# Editing an antibody Fv against a Roadblock/LAMTOR2 domain protein

The target is a Roadblock/LAMTOR2 domain-containing protein from Aquimarina.

Target sequence (its residues carry no prefix): MIDLKKIKEDTEVDSIVIADKDGNVIDALDTKHDTNIALMIETAFSMCGDMVKDLLKGDLDQLMAKSSKGFLVANRIKSDSIILVVSKNMSKLGLLLKYMSSLEK

Starting Fv (heavy chain H:, light chain L:, each numbered sequentially): VH: QVQLQQPGAELVKPGASVKLSCKASGYTSKYYIMNWVKQRPGQGLEWIGNIIVHKDRTNYNEKFKRKATLTVDTSSSTAYMQLSSLTSDDSAVYYCVRQDIFAYSSVYWGQGTLVTVSA VL: DIVMTQAAPSVSVTPGESVSISCRSSKSIDPDLGFSSVYWFLQRPGQSPQLLIYRVSDRVSGVPDRFSGSGSGTAFTLRISRVEAEDVGVYYCLQYNFFSNTFGAGTKLELK

Predicted structure:
């Protein structure tokens, strides 16, 4: 079971969404449009996952998108679910990537 | 270029069912949503529902939940809408409308199928 | 669900002049989101609808710059400047969302 309040306390991300393998929202914290975002991140993970299989013969574990306004980090977790975090704090990307990888099963 | 091919017309009897097809041609990804839209003669557009193709996941306008069934055959790039228990109110043009999930301006309309329900 | 209201069933305009078409939503819509926003379509006589504007104000490539969209909250407007004969048809606003969509009833553009 994933404790979203704990993740927010530990990482200070602005919002969190967990999507199942079909793009349905499982849980969310501090986000509007969680159902739409769940489909979007599942779709991005599938598209990039196909590229990783083709080019590296592996499975996609983590997706990160960085912009001048912040970054998104998404990780596959247990049962093919995907957790997405959104952060406007540019200084903590490296720590967040490590934290999110620790959630992997 | 993506094109959506629909049969031009279907003539059906009251109480029957009809299955309308929408075949995509040209290069397409699987990461799109296929919508269906009804337009009665001389009237406006009415959204029936859609299917998120790569997840085979459907959403329906409540008005059409017991009228329409949406499916997709990804191997043939063909979406289907079955209309059941046809009445004269079902006589209309039915459009399929493709919307890419990540390219919001990429919206493609079929030419529509005219369904006529008559005895 | 969101209701989209186009209060004017038709508008008339002299060729070369400008017209605005209004659409109101029953709930507030964020104008900056592509996955949950307001779209505008034109259906010319005998044709399928075509997308003109997405995300309230973004013009589709190839659509003339005399078409513009604006709005926020519950009030949205399509403006057409220098109206031409090929602009005749029915204009629909759409509340777009991945999972639920609602068209306005349409506004017919006629030339004087």
């Amino acid at each position: 079971m994933i404790d979203l309040k704990k993740i927010k306390e530990d990482t200070e991300v602005d919002s969190i969404v967990i999507a199942d393998k079909d793009g349905n929202v499982i849980d969310a914290l501090d986000t509007k449009h969680d159902t739409n975002i769940a489909l979007m991140i599942e779709t991005a993970f599938s598209m990039c996952g196909d590229m990783v299989k083709d080019l590296l013969k592996g499975d996609l574990d983590q997706l990160m998108a960085k912009s001048s306004k912040g970054f998104l980090v998404a990780n596959r977790i247990k049962s093919d679910s995907i957790i997405l975090v959104v952060s406007k704090n540019m200084s903590k990307l490296g720590l967040l990537l490590k934290y999110m990888s620790s959630l992997e099963k | 270029q993506v094109q959506l091919q629909q049969p031009g017309a279907e003539l059906v009897k009251p109480g029957a069912s009809v299955k309308l097809s929408c075949k995509a041609s040209g290069y397409t990804s699987k990461y799109y949503i296929m919508n269906w839209v009804k337009q009665r003669p001389g009237q406006g557009l009415e959204w029936i529902g859609n299917i998120i193709v790569h997840k085979d996941r459907t959403n329906y306008n409540e008005k059409f939940k017991r009228k329409a069934t949406l499916t997709v055959d990804t191997s043939s790039s063909t979406a289907y809408m079955q209309l059941s228990s046809l009445t004269s109110d079902d006589s209309a043009v039915y459009y399929c409308v493709r919307q890419d999930i990540f390219a919001y301006s990429s919206v493609y309309w079929g030419q529509g199928t005219l369904v006529t329900v008559s005895a | 669900d969101i209701v989209m209201t186009q209060a004017a069933p038709s508008v008339s305009v002299t060729p070369g002049e400008s017209v605005s078409i209004s659409c109101r939503s029953s709930k507030s819509i964020d104008p900056d989101l592509g996955f949950s926003s307001v779209y505008w379509f034109l259906q010319r006589p005998g044709q399928s609808p075509q997308l003109l504007i997405y995300r309230v104000s973004d013009r589709v490539s190839g659509v003339p710059d005399r078409f513009s969209g604006s709005g926020s909250g519950t009030a949205f407007t399509l403006r057409i400047s220098r109206v031409e004969a090929e602009d005749v048809g029915v204009y629909y606003c759409l509340q777009y969302n991945f999972f639920s969509n609602t068209f306005g009833a349409g506004t017919k553009l006629e030339l004087k």

All structures and binding outcomes here are computed predictions, not measurements.

## 1. L:N97D

L:Asn97, in CDR-L3, only grazes the target's Asn36. Following L:N97D, the complex shows improved predicted binding. The aspartate forms a hydrogen bond with Asn36, probably because a carboxylate is a stronger acceptor than an amide of the same length. H:Arg57 loses its hydrogen bond to Asn24, but on balance this mutant becomes the template.

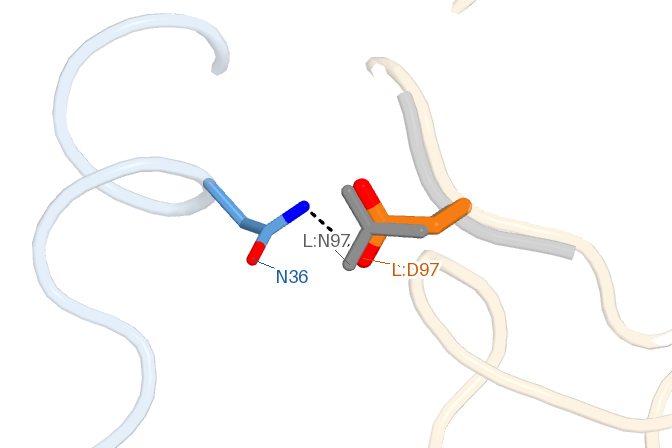
L:N97D beside Asn36, with the old side chain gray, the new one orange and the target blue. Dashes in these pictures mark polar contacts in a single prediction; only those that persist from model to model count as bonds in the text.

## 2. H:I101F and H:S105G

In CDR-H3, H:Ile101 rests against Thr43, while H:Ser105 has no lasting target contact. The double mutant is predicted to gain affinity. H:Phe101 covers Leu39 and Met40 as well as Thr43, and the glycine stays off the target. H:Lys30 gains a salt bridge to Asp50, while H:His54 loses its hydrogen bond to Glu42. Wider hydrophobic burial is a plausible cause, though neither edit is tested alone. Both join L:N97D in the template.

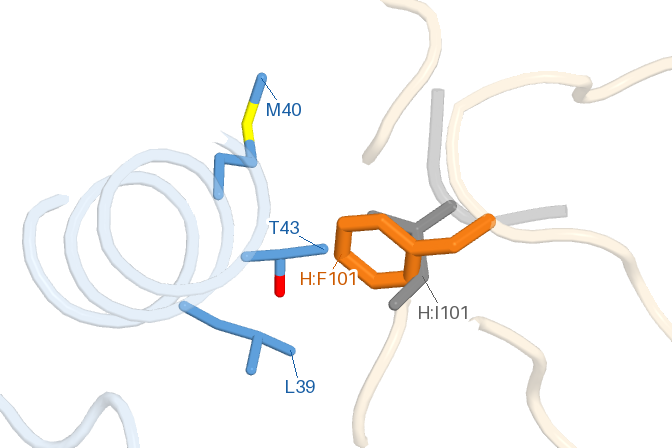
H:I101F with Leu39, Met40 and Thr43.

## 3. H:Y104R

H:Tyr104, in CDR-H3, just brushes Met40. The model predicts severely impaired binding for H:Y104R. Arginine brushes Met40 too, but contacts disappear elsewhere: H:Tyr31 packing with Ser46, H:Ile52 with Leu39, and the H:Arg57 bond to the Asp22 backbone. The local contacts explain little; perhaps the tyrosine supports the loop's shape. The template stays.

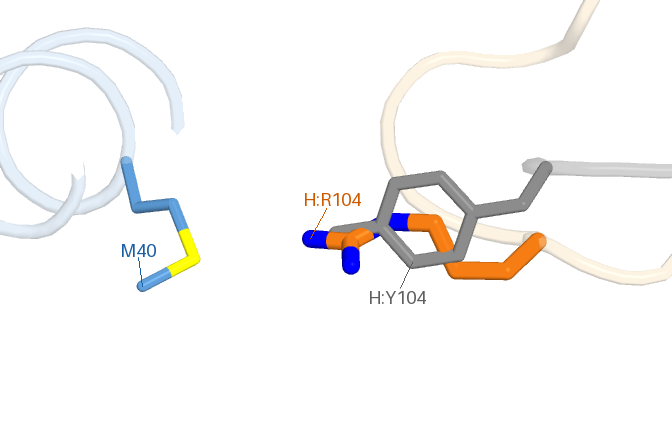
H:Y104R near Met40.

## 4. H:F102L and L:F98I

H:Phe102 in CDR-H3 lies against Met40, Thr43, Ala44 and Met47, and L:Phe98 in CDR-L3 against Asn36, Leu39 and Met40. Together the edits are predicted to be strongly destabilizing for binding. The leucine keeps only Met40, and the isoleucine merely skims the old partners. Smaller side chains probably leave this helical face poorly covered, though the blame cannot be divided.

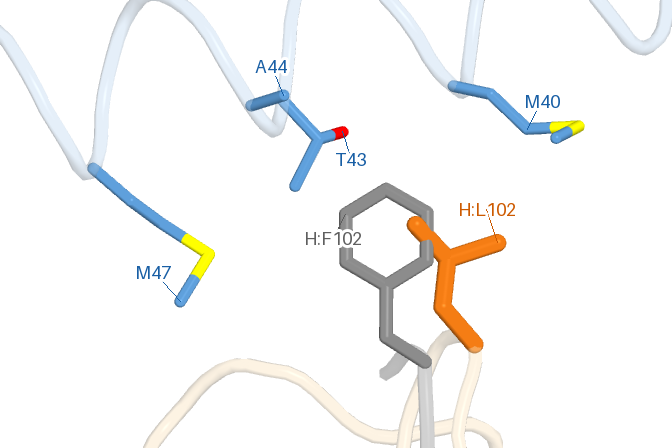
H:F102L with Met40, Thr43, Ala44 and Met47.

## 5. H:F102V

This edit replaces H:Phe102 alone, the ring spanning Met40, Thr43, Ala44 and Met47. Following H:F102V, predicted binding falls sharply. Valine makes no persistent target contact, and H:Tyr31 stops packing against Ser46. Being hydrophobic is apparently not enough here: the side chain also needs reach.

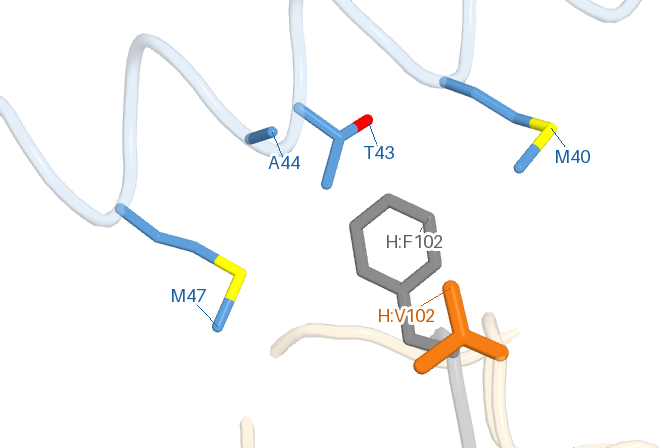
H:F102V with Met40, Thr43, Ala44 and Met47.

## 6. L:F35R

L:Phe35, in CDR-L1, touches His33, Asn36 and Met40. The L:F35R mutant loses much of its predicted affinity. Arginine retains only His33. A flexible, charged side chain is likely a poor substitute for a flat ring beside methionine.

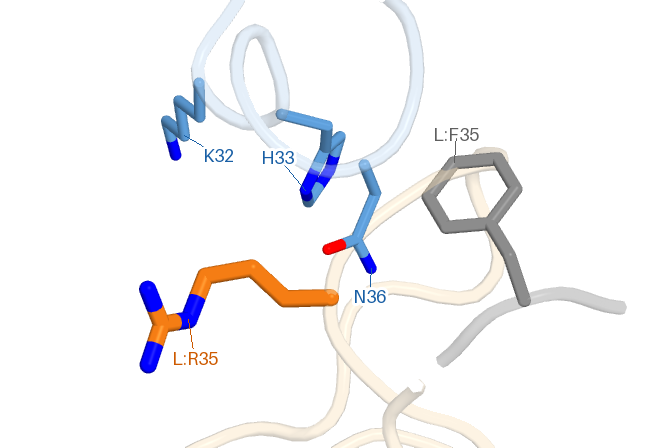
L:F35R with Lys32, His33 and Asn36, the old binder overlaid on the new pose.

## 7. H:R57E and H:F102W

H:Arg57, in CDR-H2, donates hydrogen bonds to the backbone of Asp22 and Gly23 in a target loop, and H:Phe102 covers Met40, Thr43, Ala44 and Met47. The model predicts impaired binding for the pair. Tryptophan keeps the ring's partners, but glutamate leaves the loop, and H:Lys30 and H:Tyr31 lose their bonds to Asp50. Glutamate cannot donate to backbone carbonyls and may be repelled by Asp22, though the bulkier ring could also contribute.

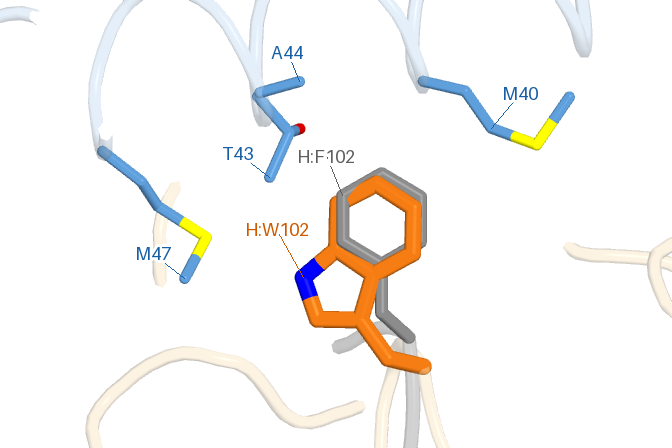
H:F102W with Met40, Thr43, Ala44 and Met47.

## 8. H:Y31R and L:D97E

H:Tyr31, in CDR-H1, lies against Ser46 and Met47 and hydrogen-bonds to Asp50 and the Ser46 backbone. L:Asp97 bonds to Asn36. The computed verdict on this pair is strongly destabilizing. Arginine touches Thr43 and Met47 and forms a salt bridge with Asp50, but abandons Ser46. Glutamate only grazes Asn36, perhaps being too long to place its carboxylate well. Either edit could be responsible.

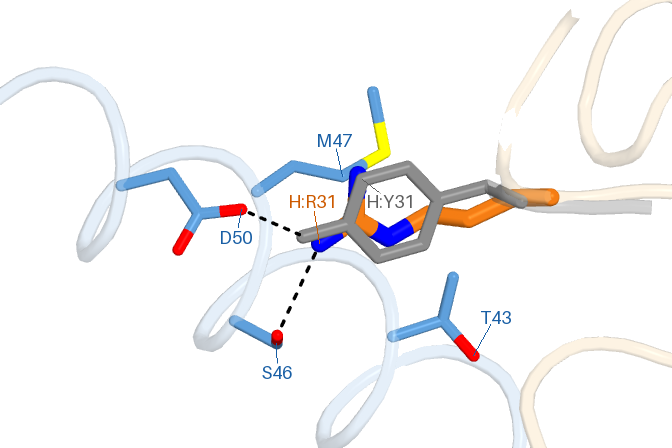
H:Y31R with Thr43, Ser46, Met47 and Asp50.

## 9. H:Y31F and L:F35I

H:Tyr31 bonds to Ser46 and Asp50 while touching Met47, and L:Phe35 meets His33, Asn36 and Met40. Following these edits, the complex shows greatly impaired predicted binding. H:Phe31 still lies against Ser46 and Met47 but, lacking a hydroxyl, forms no hydrogen bonds. L:Ile35 loses His33, which gains a bond from L:Asp30. Both the missing hydroxyl and the missing light-chain ring may matter.

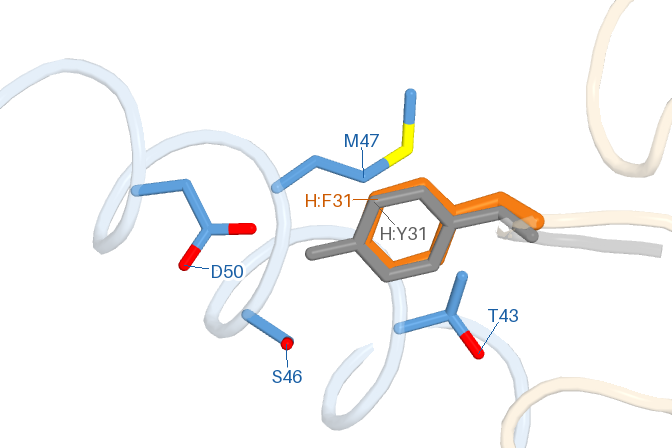
H:Y31F with Thr43, Ser46, Met47 and Asp50.

## 10. H:Y31R and L:F98Y

H:Tyr31 engages Ser46, Met47 and Asp50, while L:Phe98 sits against Asn36, Leu39 and Met40. This mutant is predicted to lose affinity. L:Tyr98 preserves the ring's contacts. H:Arg31 again pairs with Asp50 and leaves Ser46, and H:Lys30 loses its own bridge to Asp50. The contacts point toward the arginine, without isolating it.

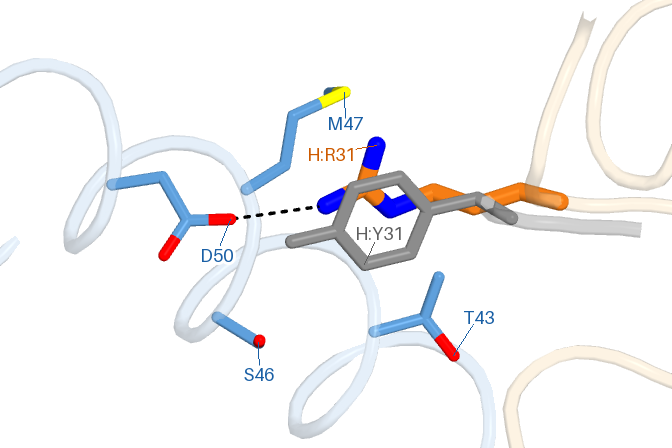
H:Y31R with Thr43, Ser46, Met47 and Asp50.

## 11. H:Y31R

Here only H:Tyr31, the partner of Ser46, Met47 and Asp50, is replaced. The model predicts weaker binding. The arginine's salt bridge comes at the expense of the H:Lys30 bridge and the Ser46 contacts, so it probably adds little. The H:Arg57 bond to Asp22 also goes. By comparison, L:F98Y seems to have changed little in mutant 10, while L:D97E likely deepened the loss in mutant 8.

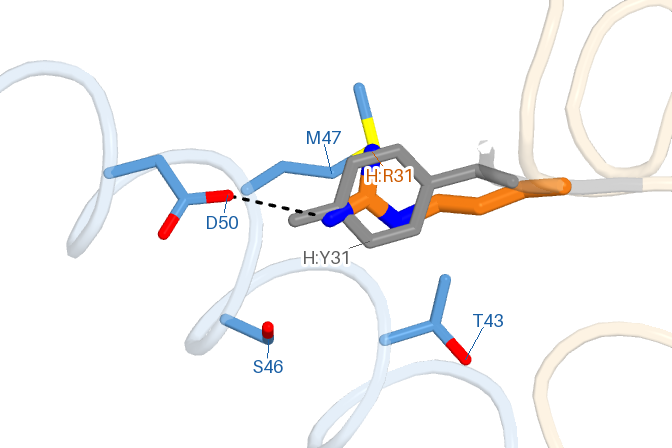
H:Y31R with Thr43, Ser46, Met47 and Asp50.

## 12. L:F35L and L:F99A

L:Phe35 touches His33, Asn36 and Met40, and L:Phe99 in CDR-L3 covers Thr35, Asn36 and Leu39. The pair is computed to be strongly destabilizing for binding. Leucine keeps the same partners and L:Leu33 picks up Ile37, but alanine no longer reaches the target. Removing the ring at L:99 is the likelier cause, although it is not tested alone.

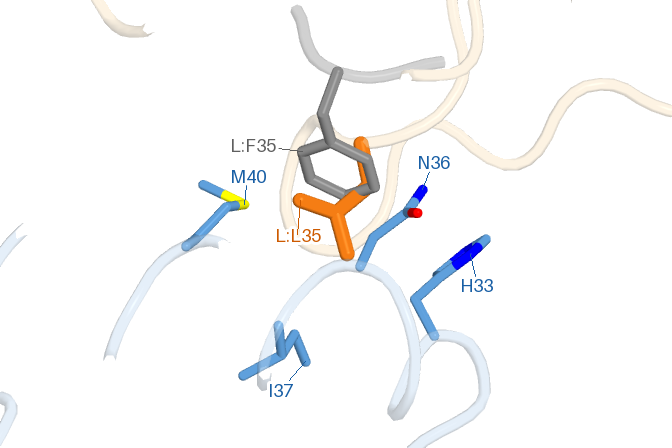
L:F35L with His33, Asn36, Ile37 and Met40.

## 13. H:F101Y and L:F98L

H:Phe101 and L:Phe98 share Leu39 and Met40, and also touch Thr43 and Asn36 respectively. Following these edits, predicted binding is far weaker. The tyrosine keeps only Thr43 and the leucine only Leu39, so both let go of Met40. H:Arg57 also loses its backbone bonds. A hydroxyl may fit badly in this nonpolar patch, and leucine may be too small to cover it.

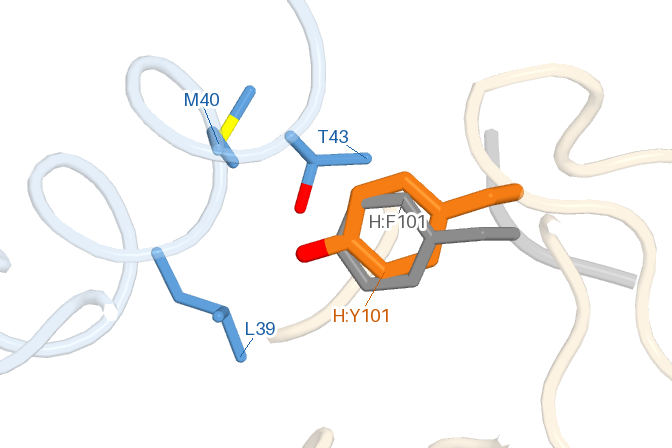
H:F101Y with Leu39, Met40 and Thr43.

## 14. H:R57N and H:Y104V

H:Arg57 holds the backbone of Asp22 and Gly23, and H:Tyr104 lightly touches Met40. The double mutant suffers a large predicted loss of affinity. Neither new residue keeps steady contact, and H:Phe102 loses Met40. Asparagine is probably too short to reach the loop, and, as in mutant 3, removing the tyrosine may unsettle CDR-H3.

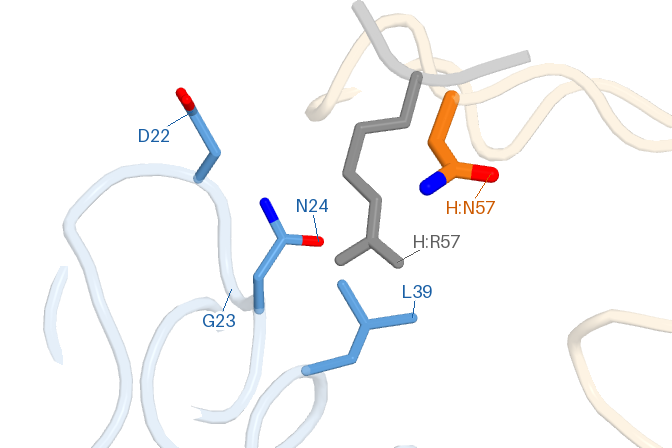
H:R57N with Asp22, Gly23, Asn24 and Leu39.

## 15. H:Y31K

H:Tyr31 combines packing against Ser46 and Met47 with hydrogen bonds to Ser46 and Asp50. The model predicts impaired binding for H:Y31K. Lysine touches Thr43 and Met47 but forms no salt bridge, and H:Lys30 loses its bridge too. As with arginine, a positive charge near Asp50 does not seem to replace a ring and a well-placed hydroxyl.

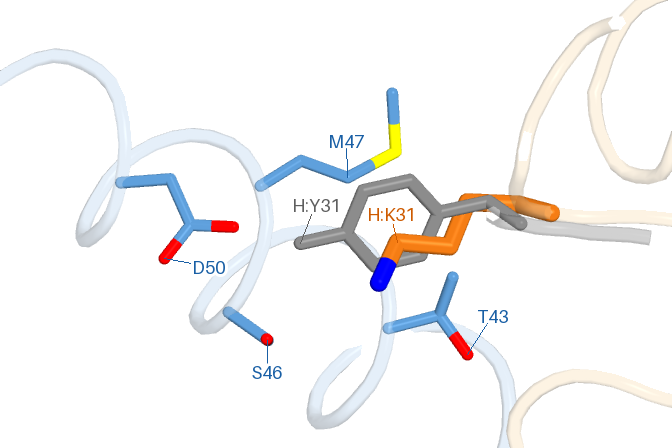
H:Y31K with Thr43, Ser46, Met47 and Asp50.

## 16. L:L33H

L:Leu33, in CDR-L1, leans against the target's His33. The edit L:L33H is predicted to destabilize binding. The new histidine touches the same residue, so the contacts do not explain the loss. A more polar side chain may simply cost more to bury.

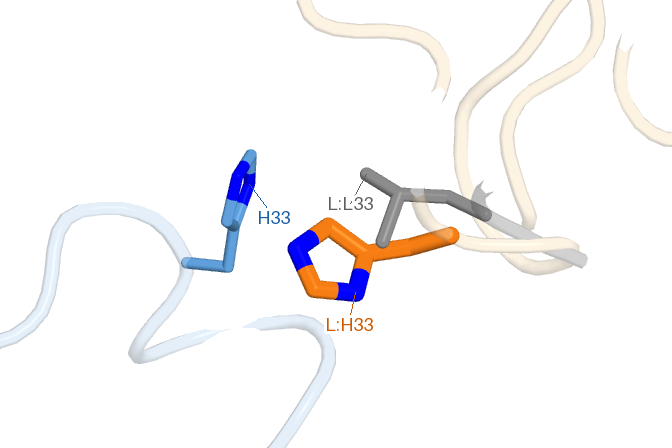
L:L33H beside the target's His33.

## 17. L:F35I and L:F99W

L:Phe35 meets His33, Asn36 and Met40, while L:Phe99 meets Thr35, Asn36 and Leu39. Following these edits, the complex shows weaker predicted binding. Isoleucine makes no lasting contact. Tryptophan keeps Leu39 and hydrogen-bonds to Asn36 but gives up Thr35, and H:Ile52 loses Leu39. The new bond apparently cannot offset the lost packing.

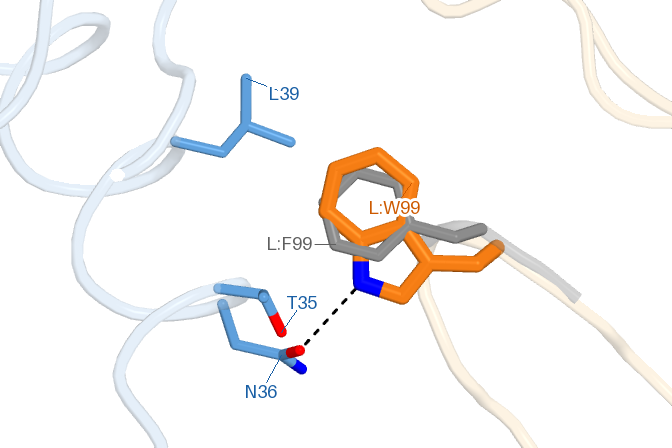
L:F99W with Thr35, Asn36 and Leu39.

## What this target wants from a binder

The best design is mutant 2, carrying L:N97D, H:I101F and H:S105G. It is predicted to bind far better than the starting Fv, with a confidently modelled interface.

Final sequence: VH: QVQLQQPGAELVKPGASVKLSCKASGYTSKYYIMNWVKQRPGQGLEWIGNIIVHKDRTNYNEKFKRKATLTVDTSSSTAYMQLSSLTSDDSAVYYCVRQDFFAYGSVYWGQGTLVTVSA VL: DIVMTQAAPSVSVTPGESVSISCRSSKSIDPDLGFSSVYWFLQRPGQSPQLLIYRVSDRVSGVPDRFSGSGSGTAFTLRISRVEAEDVGVYYCLQYDFFSNTFGAGTKLELK

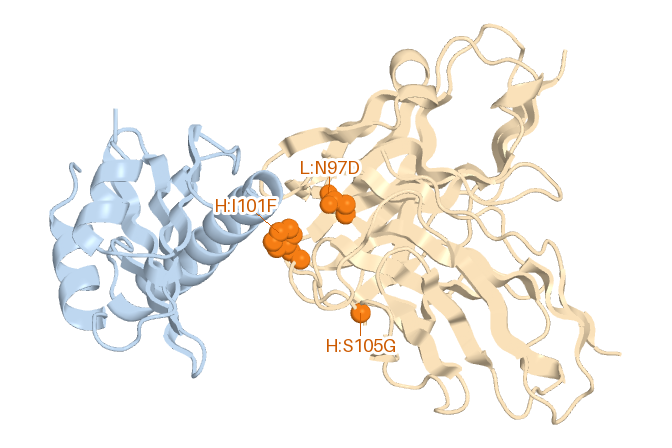
The final complex, with the target pale blue, the binder pale orange and side chains that differ from the start as orange spheres.

The predictions favor aromatic coverage of the helical face from Thr35 to Met47, centered on Leu39, Met40 and Thr43. Phenylalanines at H:101, H:102, L:35, L:98 and L:99 supply it. Tyrosine at L:98 and tryptophan at H:102 preserve the contacts, but appear only in paired mutants with weaker predicted binding.

Around that core, the predictions favor polar groups with the right reach: aspartate at L:97 for Asn36, tyrosine at H:31 for Ser46 and Asp50, and arginine at H:57 for the backbone of Asp22 and Gly23. H:Lys30 and H:Lys55 form salt bridges with Asp50 and Glu42, though neither is edited.

The predictions argue against shrinking the core rings, placing a positive charge at H:31 or L:35, and swapping L:Leu33 for histidine. They also favor keeping H:Tyr104, even though it hardly meets the target.